Mutations in a minibinder against a ricin B lectin domain protein

The target was a ricin B lectin domain-containing protein from the fungus Coprinopsis marcescibilis.

Target sequence: MSFPTGHYFIRSVTQSPDNAIGRYVAEDRSLNPKQIVNGVVESEVQEEWIIENAGPSGYALRNAGARVGALEGKLFAFLIDDPRQFWRIVPFGDKSYRILNASDETSGWVFKQGELEQVEVKKLDQSGGEKELWVITSAER

Starting binder, 82 residues: SYEEERKEKLRDEVELALEIIEERREELGDEFLEFRERAEEIRRKVERARGEEIREVFREYQILSVRYMDAVKERRRERRRQ

A model of the two together, with the target as the first chain:
Amino acid sequence: MSFPTGHYFIRSVTQSPDNAIGRYVAEDRSLNPKQIVNGVVESEVQEEWIIENAGPSGYALRNAGARVGALEGKLFAFLIDDPRQFWRIVPFGDKSYRILNASDETSGWVFKQGELEQVEVKKLDQSGGEKELWVITSAER
Amino acid sequence: SYEEERKEKLRDEVELALEIIEERREELGDEFLEFRERAEEIRRKVERARGEEIREVFREYQILSVRYMDAVKERRRERRRQ
Repeated sequence: MSFPTGHYFIRSVTQSPDNAIGRYVAEDRSLNPKQIVNGVVESEVQEEWIIENAGPSGYALRNAGARVGALEGKLFAFLIDDPRQFWRIVPFGDKSYRILNASDETSGWVFKQGELEQVEVKKLDQSGGEKELWVITSAER
Repeated sequence: SYEEERKEKLRDEVELALEIIEERREELGDEFLEFRERAEEIRRKVERARGEEIREVFREYQILSVRYMDAVKERRRERRRQ
């Protein structure tokens, strides 16, 4: 029921070639914060995540060294001005999880299908189906 | 101090944003002037901001960043449809 601090892969349960998420790796220069987007192939996004177990506070999530947080209903990686947001990772069904905002557990990560679409952070009402669910696997060898 | 370091980082980021917006002048098309004007307004606010105001200016910058990237993505989608 808990994730030890370490390295993981996070993917949508949606059966789609773009179900990996992370920072878009081909962006030459961009502003902060960086969008967390879907990837059409593994090379388009940074797929490796760090999950830091913060005990009662929940989890801090990082992608490519940047703390992950919600802004305006969308998921971002913050290279500056750490958002100080925590997440709950809650089992839902078999082998899948919801990733919830620790300060508003009715809200969580929702996969958005389409070319380089950004992960949304919004109220989970089950209408998204598999798009509200995530597969989290250890990246350790 | 932490607040002074935050302000310095924000100032540097807004200056970088102005550079990036200018480099993308052609790509931004009709939206270029709006983005540049907004970034310049934020730069002025950074210099005036004290204490808690710094956090609010950071949020304004973050919103600019979101809007900028959305505009860039939409322009790239339009090119692919042609």

The site on the target comprised a loop from Arg29 to Pro33, another from Ile80 to Arg84, and strand residues Gln35, Leu71, Lys74, Phe76 and Phe78. The binder met this surface with helices 1 and 3. All structures and outcomes here were computed, not measured, and real binding may differ. Each design was made by mutating the running best, initially the starting binder, and was compared with it.

Design 1. Arg59Lys left predicted binding about level. The binder's arginine, on helix 3, had only grazed target Leu71, and lysine made no lasting contact, so there was probably little to gain or lose. The mutation was not kept.

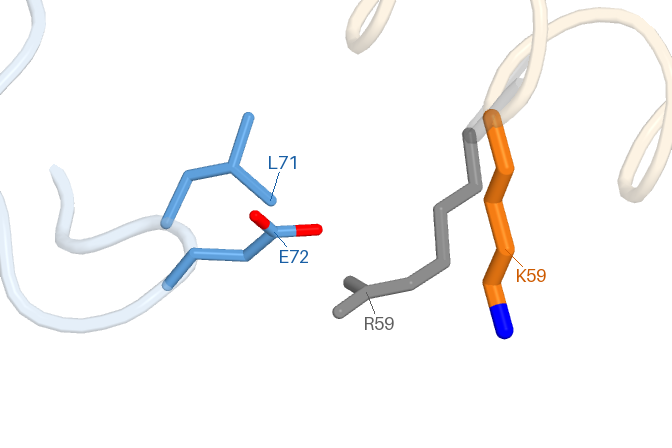
Arg59Lys near target Leu71 and Glu72, with the old side chain in gray, the new one in orange and target residues in blue. Each close-up shows one of several predicted models, with close polar atoms joined by dashes; the text follows the consensus of the predictions, so the two can differ.

Design 2. With Tyr61Leu, Gln62Leu and Asp70Glu built into helix 3, the binder was predicted to be a looser partner. Previously, its Tyr61 had hydrogen-bonded to the backbone of target Asn32, its Gln62 had rested against target Pro33 and Leu71, and its Asp70 had engaged target Gln35 and Lys74. The variant could not be placed reliably on the target, so contacts could not explain the decline. The set was dropped.

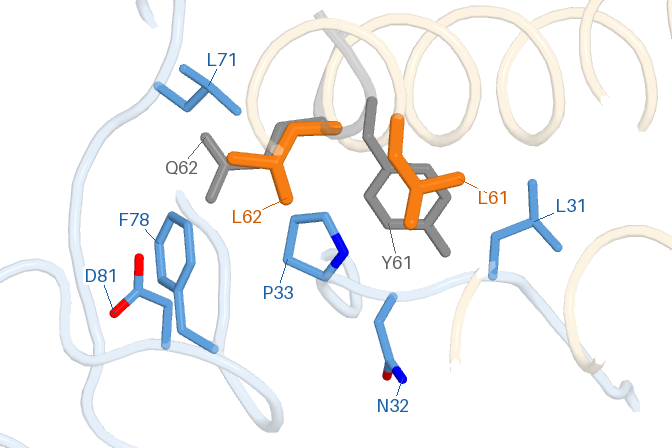
Gln62Leu and Tyr61Leu, with target Leu31, Asn32, Pro33 and Leu71.

Design 3. The change was Glu19Gln, and the modelled hold was neither tighter nor looser. Neutralizing this helix 1 residue reduced a salt bridge with target Arg29 to a glancing contact. Binder Glu23 also paired with that arginine, which may have made the bridge dispensable. The running best stood.

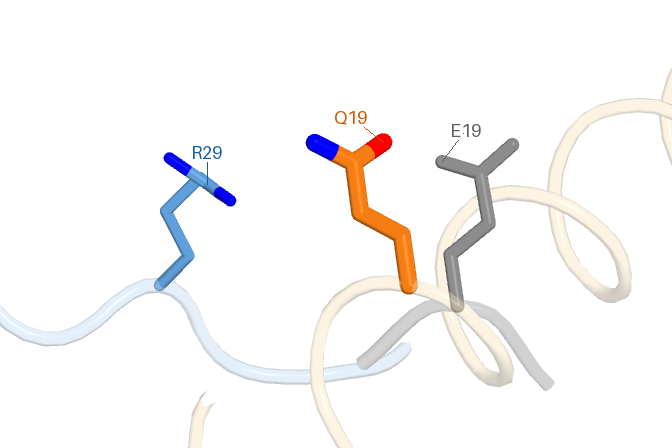
Glu19Gln beside target Arg29.

Design 4. For this binder, Arg77Lys was predicted to be binding-neutral. Lysine kept the positive charge near the end of helix 3, and with it the salt bridge to target Glu117. It was not carried forward.

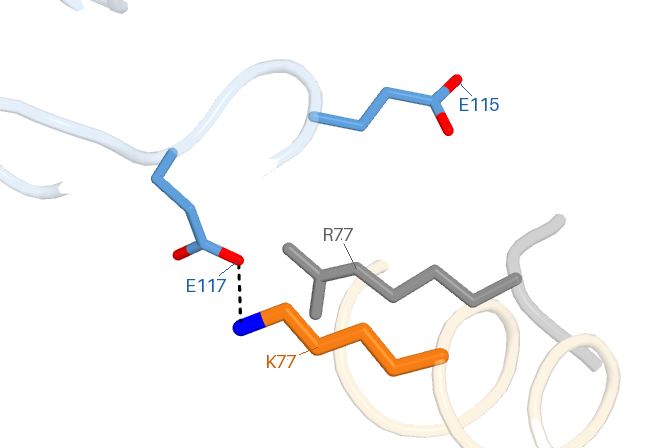
Arg77Lys with target Glu115 and Glu117.

Design 5. With Ile63Val, Ser65Ala and Arg76Asn, all on helix 3, predicted affinity improved greatly over the running best. Binder position 65 gave up a hydrogen bond to the backbone of target Asn32 but stayed against target Leu31. Binder position 63 still only brushed target Glu72, and the new asparagine lost the arginine's salt bridge to target Glu27. Elsewhere, binder Leu16 and Met69 gained contact with target Leu31, and binder Glu13 formed a hydrogen bond to the backbone of target Asn32. A more complete nonpolar enclosure of the target's leucine may have outweighed the lost polar contacts, although no mutation could be credited alone. This design became the running best.

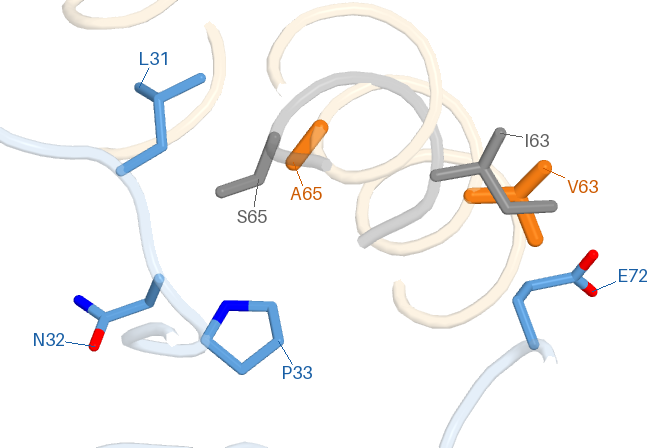
Ser65Ala and Ile63Val, with target Leu31, Asn32, Pro33 and Glu72.

Design 6. Met69Phe sent predicted binding sharply downward. Methionine had reached from helix 3 to both Leu31 and Gln35 of the target, whereas phenylalanine touched only the glutamine. Binder Leu16 also lost target Leu31. The rigid ring probably fitted this space less well than the flexible chain, and methionine was retained.

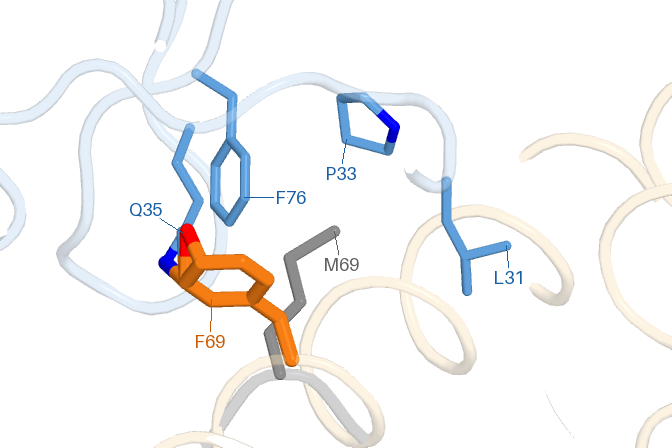
Met69Phe among target Leu31, Pro33, Gln35 and Phe76.

Design 7. With Gln62Phe engineered in, the binder was expected to be a tighter partner. In the running best, this helix 3 glutamine had lain against target Pro33 alone. Phenylalanine kept that contact and added target Asn32, Phe78, Ile80 and Asp81, spanning both loops. A broad nonpolar ring apparently suited the proline, aromatic and aliphatic surfaces there, enough to offset the loss of binder Tyr61's hydrogen bond and binder Arg77's salt bridge. The mutation was carried forward.

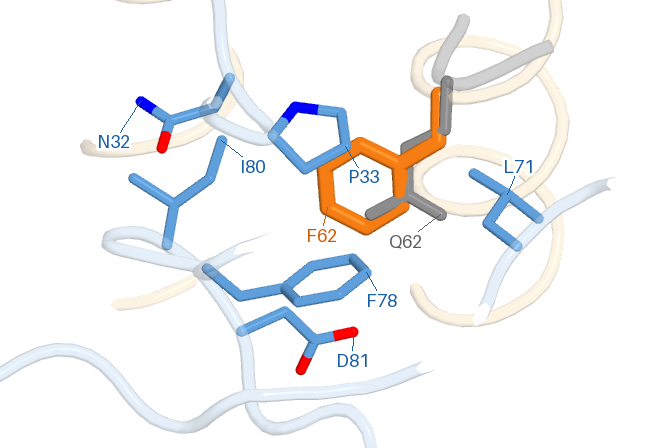
Gln62Phe among target Asn32, Pro33, Phe78, Ile80 and Asp81.

Design 8. The changes were Lys9Phe, Glu23Leu and Ala65Glu, and the computed hold was far looser. On helix 1, the lysine had leaned on target Ile80 and the glutamate had paired with target Arg29, while the helix 3 alanine had met target Leu31. No dependable binding arrangement emerged for the variant. A charge forced against the target's leucine was a plausible cause, but it could not be separated from the other mutations. None was kept.

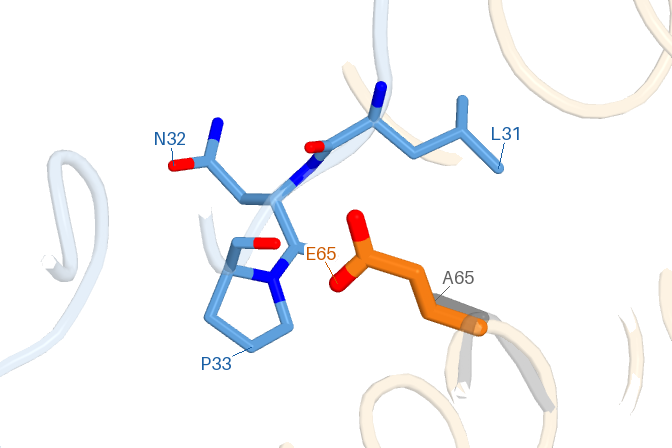
Ala65Glu, laid onto the earlier design's pose, with target Leu31, Asn32 and Pro33.

Design 9. For this binder, Arg59His, Tyr61Leu and Arg75Lys together helped predicted binding. These helix 3 residues did little directly: histidine just reached target Leu71, leucine gave up tyrosine's faint contact with target Leu31 and Asn32, and lysine, like the arginine before it, had no stable partner. Elsewhere, binder Arg55 gained a salt bridge to target Asp81 and a hydrogen bond to the backbone of target Asp82, and binder Glu13 settled against target Leu31. The benefit may therefore have come from a shift in how the helices sat. All three mutations entered the running best.

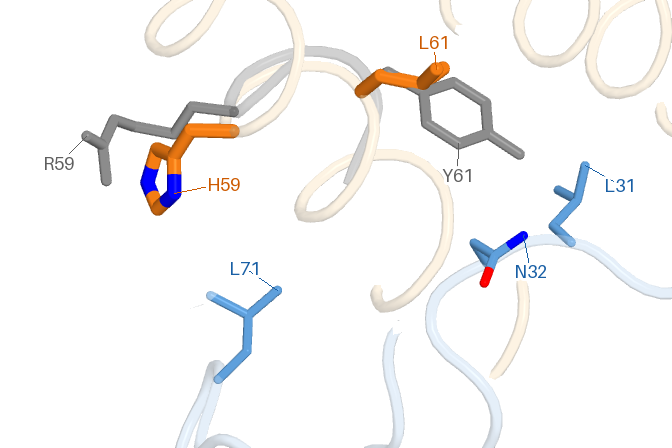
Tyr61Leu and Arg59His, with target Leu31, Asn32 and Leu71.

Design 10. With Lys9Thr, predicted affinity stayed near that of the running best. Both side chains reached from helix 1 to target Ile80, suggesting that this contact needed neither lysine's length nor its charge. Lysine stayed.

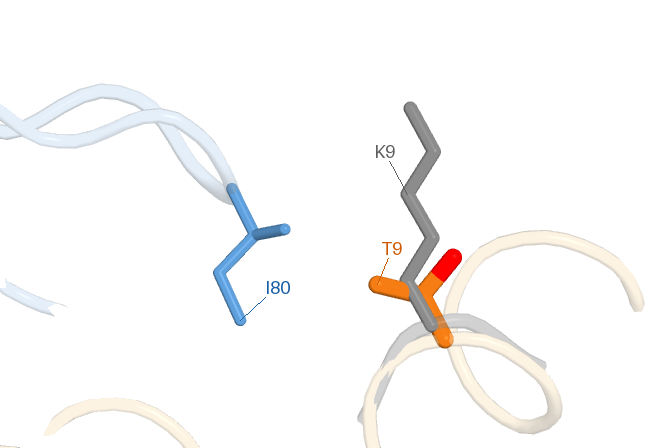
Lys9Thr beside target Ile80.

Design 11. Leu16Phe moved predicted binding in neither direction. The larger helix 1 residue kept target Leu31 and also reached target Arg29 and Ser30, but binder Glu13 lost its contact with that leucine. The gain and loss may have cancelled, and the mutation was not adopted.

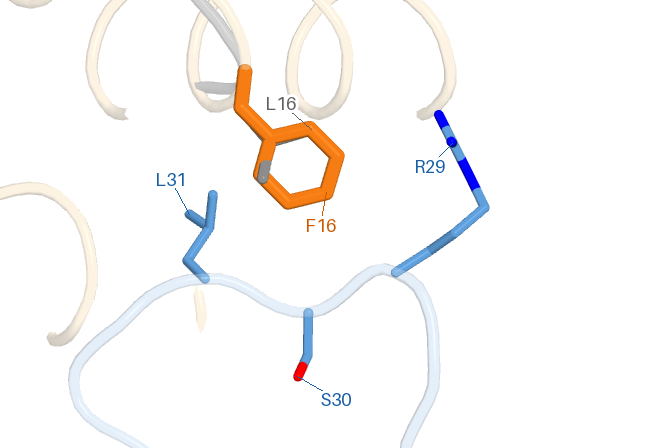
Leu16Phe with target Arg29, Ser30 and Leu31.

Design 12. Carrying Arg6Met, Ala17Phe and Phe62Tyr, the binder was modelled as a looser partner. On helix 1, methionine replaced a salt bridge to target Asp81 with packing against target Ile80 and Asp81, while phenylalanine kept alanine's contact with target Leu31. On helix 3, tyrosine no longer lay against target Ile80. Either lost contact, or the added bulk, could have contributed. The running best was unchanged.

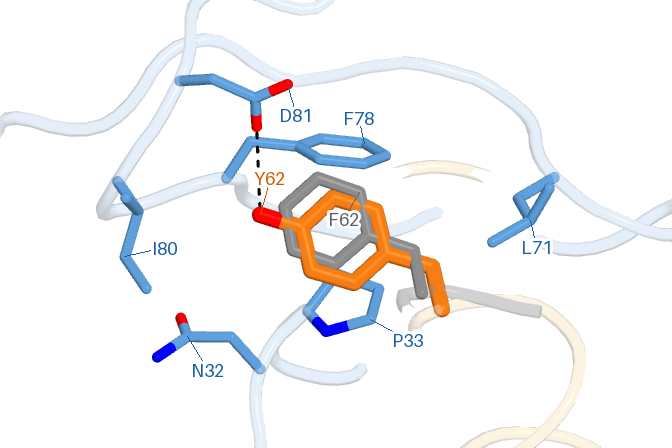
Phe62Tyr among target Asn32, Pro33, Phe78, Ile80 and Asp81.

Design 13. The changes were Ala17Val, Val66Leu and Asp70Asn, and the predicted hold became much looser. Binder position 17 still touched target Leu31. Binder Val66 had nestled among target Pro33, Leu71, Glu72 and Phe76, but leucine kept only Glu72 and Phe76, and the new asparagine lost aspartate's salt bridge to target Lys74. Compact valine may have matched the patch better than the longer leucine, though this design did not isolate that effect. The set was discarded.

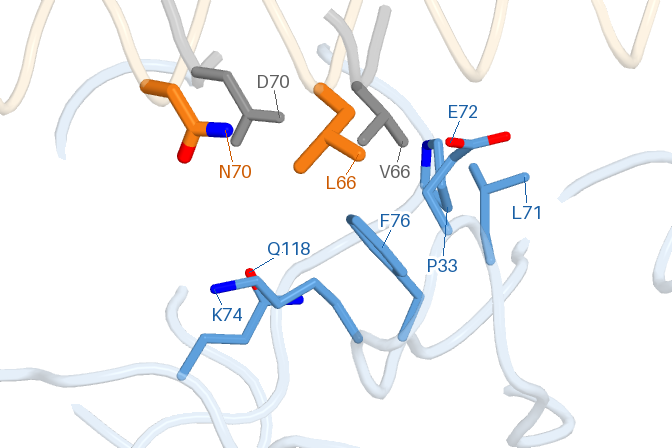
Val66Leu and Asp70Asn, with target Pro33, Leu71, Glu72, Lys74 and Phe76.

Design 14. For this binder, Ala17His strongly hindered predicted binding. Histidine exchanged alanine's packing against target Leu31 for a hydrogen bond to the backbone of target Asn32. Over on helix 3, binder Phe62, Ala65 and Val66 lost target Ile80, Leu31 and Pro33, respectively. Accommodating a polar ring here seemed to unsettle the nonpolar center of the interface, at a cost that the hydrogen bond did not repay. Alanine was retained.

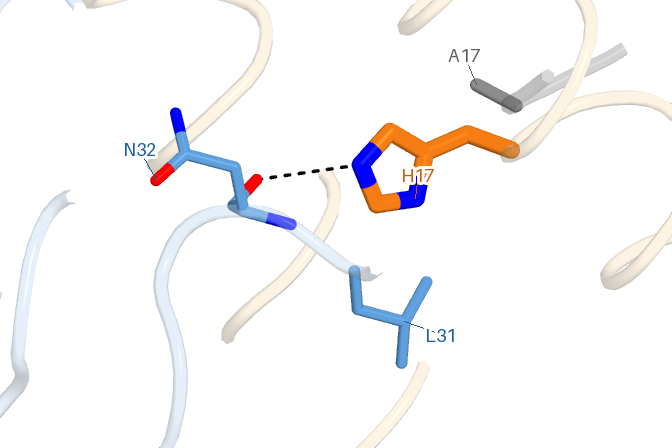
Ala17His beside target Leu31 and Asn32.

Design 15. With Phe62Tyr alone, predicted affinity diminished versus the running best. Tyrosine stayed against target Asn32, Pro33 and Phe78, but traded packing against target Ile80 and Asp81 for a hydrogen bond to the isoleucine's backbone. Binder Glu13 also lost target Leu31 and Ile80. The hydroxyl probably changed how the ring sat, which could also explain some of the decline in design 12. Phenylalanine stayed.

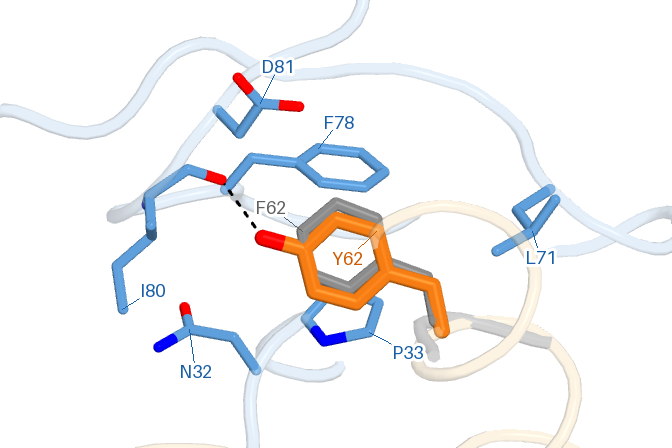
Phe62Tyr with target Asn32, Pro33, Phe78, Ile80 and Asp81.

Design 16. Asp70Ala left computed binding about where it was. The salt bridge to target Lys74 disappeared, binder Val63 gained target Leu71, and binder Lys73 switched from target Gln35 to target Glu117. The bridge thus seemed dispensable, making its loss an unlikely main cause of the fall in design 13. The mutation was not kept.

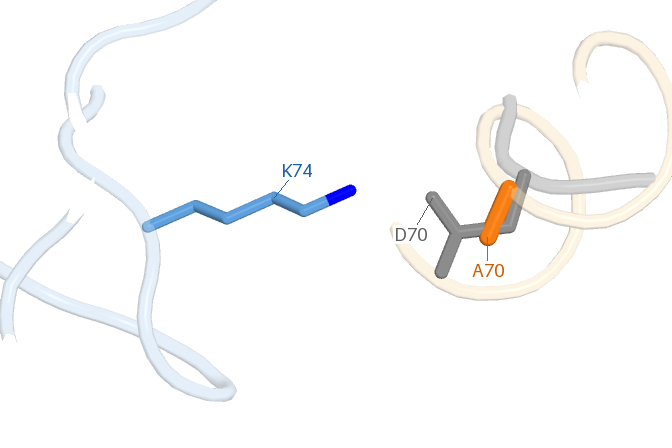
Asp70Ala beside target Lys74.

Design 17. With Glu13Asp, Phe62His and Val66Ala built in, the binder was predicted to be a far looser partner. On helix 1, the shorter aspartate lost target Leu31 and the hydrogen bond to the backbone of target Asn32. Histidine hydrogen-bonded to that asparagine but lost target Ile80, and alanine no longer reached target Pro33 or Leu71. Shrinking these side chains together probably left the interface underfilled, with each one's share unknown. None was carried forward.

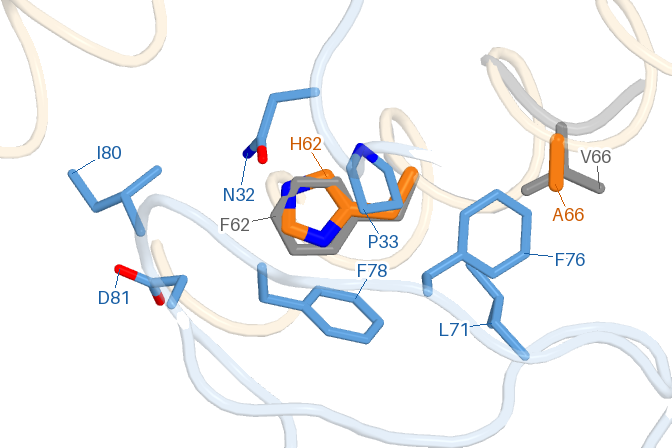
Phe62His and Val66Ala, with target Asn32, Pro33, Leu71, Phe76, Phe78 and Ile80.

Design 18. The changes were Glu23Pro, His59Phe and Ala65Leu, and the modelled hold loosened greatly. Proline removed a salt bridge to target Arg29 and, lacking a backbone amide hydrogen, may have disturbed helix 1. Phenylalanine found target Pro83, but leucine lost alanine's contact with target Leu31, from which binder Glu13 and Leu16 also parted. Crowding at binder position 65 was one possible cause. The running best stood.

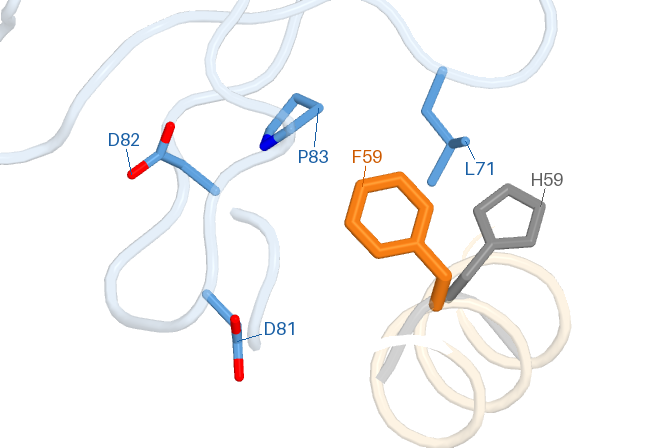
His59Phe with target Leu71, Asp81, Asp82 and Pro83.

Design 19. For this binder, Phe62Leu severely hindered predicted binding. Phenylalanine had joined the target's loops and Phe78, whereas the leucine variant had no reliable placement to inspect, as in design 2, which also put leucine here. Hydrophobicity alone was apparently insufficient, and the ring's flat shape and reach probably mattered. The mutation was rejected.

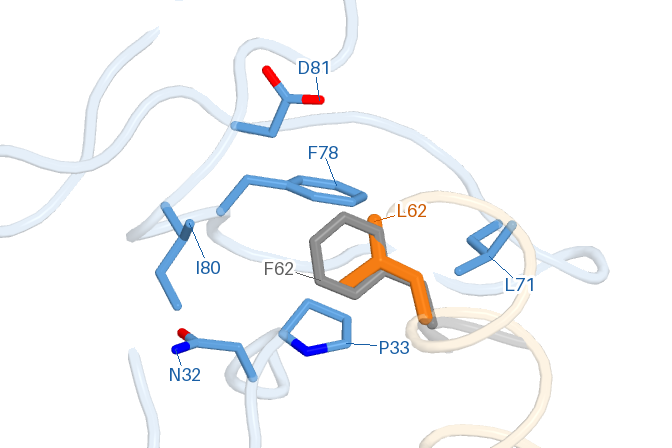
Phe62Leu with target Asn32, Pro33, Phe78, Ile80 and Asp81.

Design 9 was the best overall, with predicted binding far better than that of the starting binder. It carried Arg59His, Tyr61Leu, Gln62Phe, Ile63Val, Ser65Ala, Arg75Lys and Arg76Asn, and its interface was modelled with confidence.

Final sequence: SYEEERKEKLRDEVELALEIIEERREELGDEFLEFRERAEEIRRKVERARGEEIREVFHELFVLAVRYMDAVKEKNRERRRQ

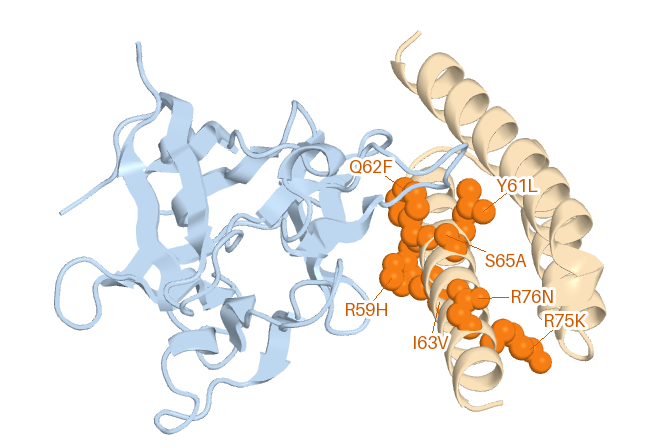
The whole final complex, with the target in pale blue, the binder in pale orange and side chains that differ from the start as orange spheres.

The predictions favored a binder that enclosed target Leu31 and laid a nonpolar ring across target Pro33, Phe78 and Ile80. The clearest preference was for phenylalanine at binder position 62, over glutamine, tyrosine or leucine. Around the target's leucine, the best design used binder Leu16 and Ile20 with the small Ala17 and Ala65, and flexible Met69 nearby. Binder Val66 covered the patch around target Leu71 and Phe76, and binder Glu13 was long enough to bond to the backbone of target Asn32, although positions 13, 65 and 66 were varied only in combinations.

Charged binder residues at the rim paired with target Arg29, Glu72, Lys74 and Asp81, but the bridges from binder Glu19 and Asp70 could each be removed at little predicted cost. The predictions argued against histidine at binder position 17 and phenylalanine at 69 and, less certainly, against a large or charged residue at 65. They also disfavored gaining a hydrogen bond at the expense of central packing.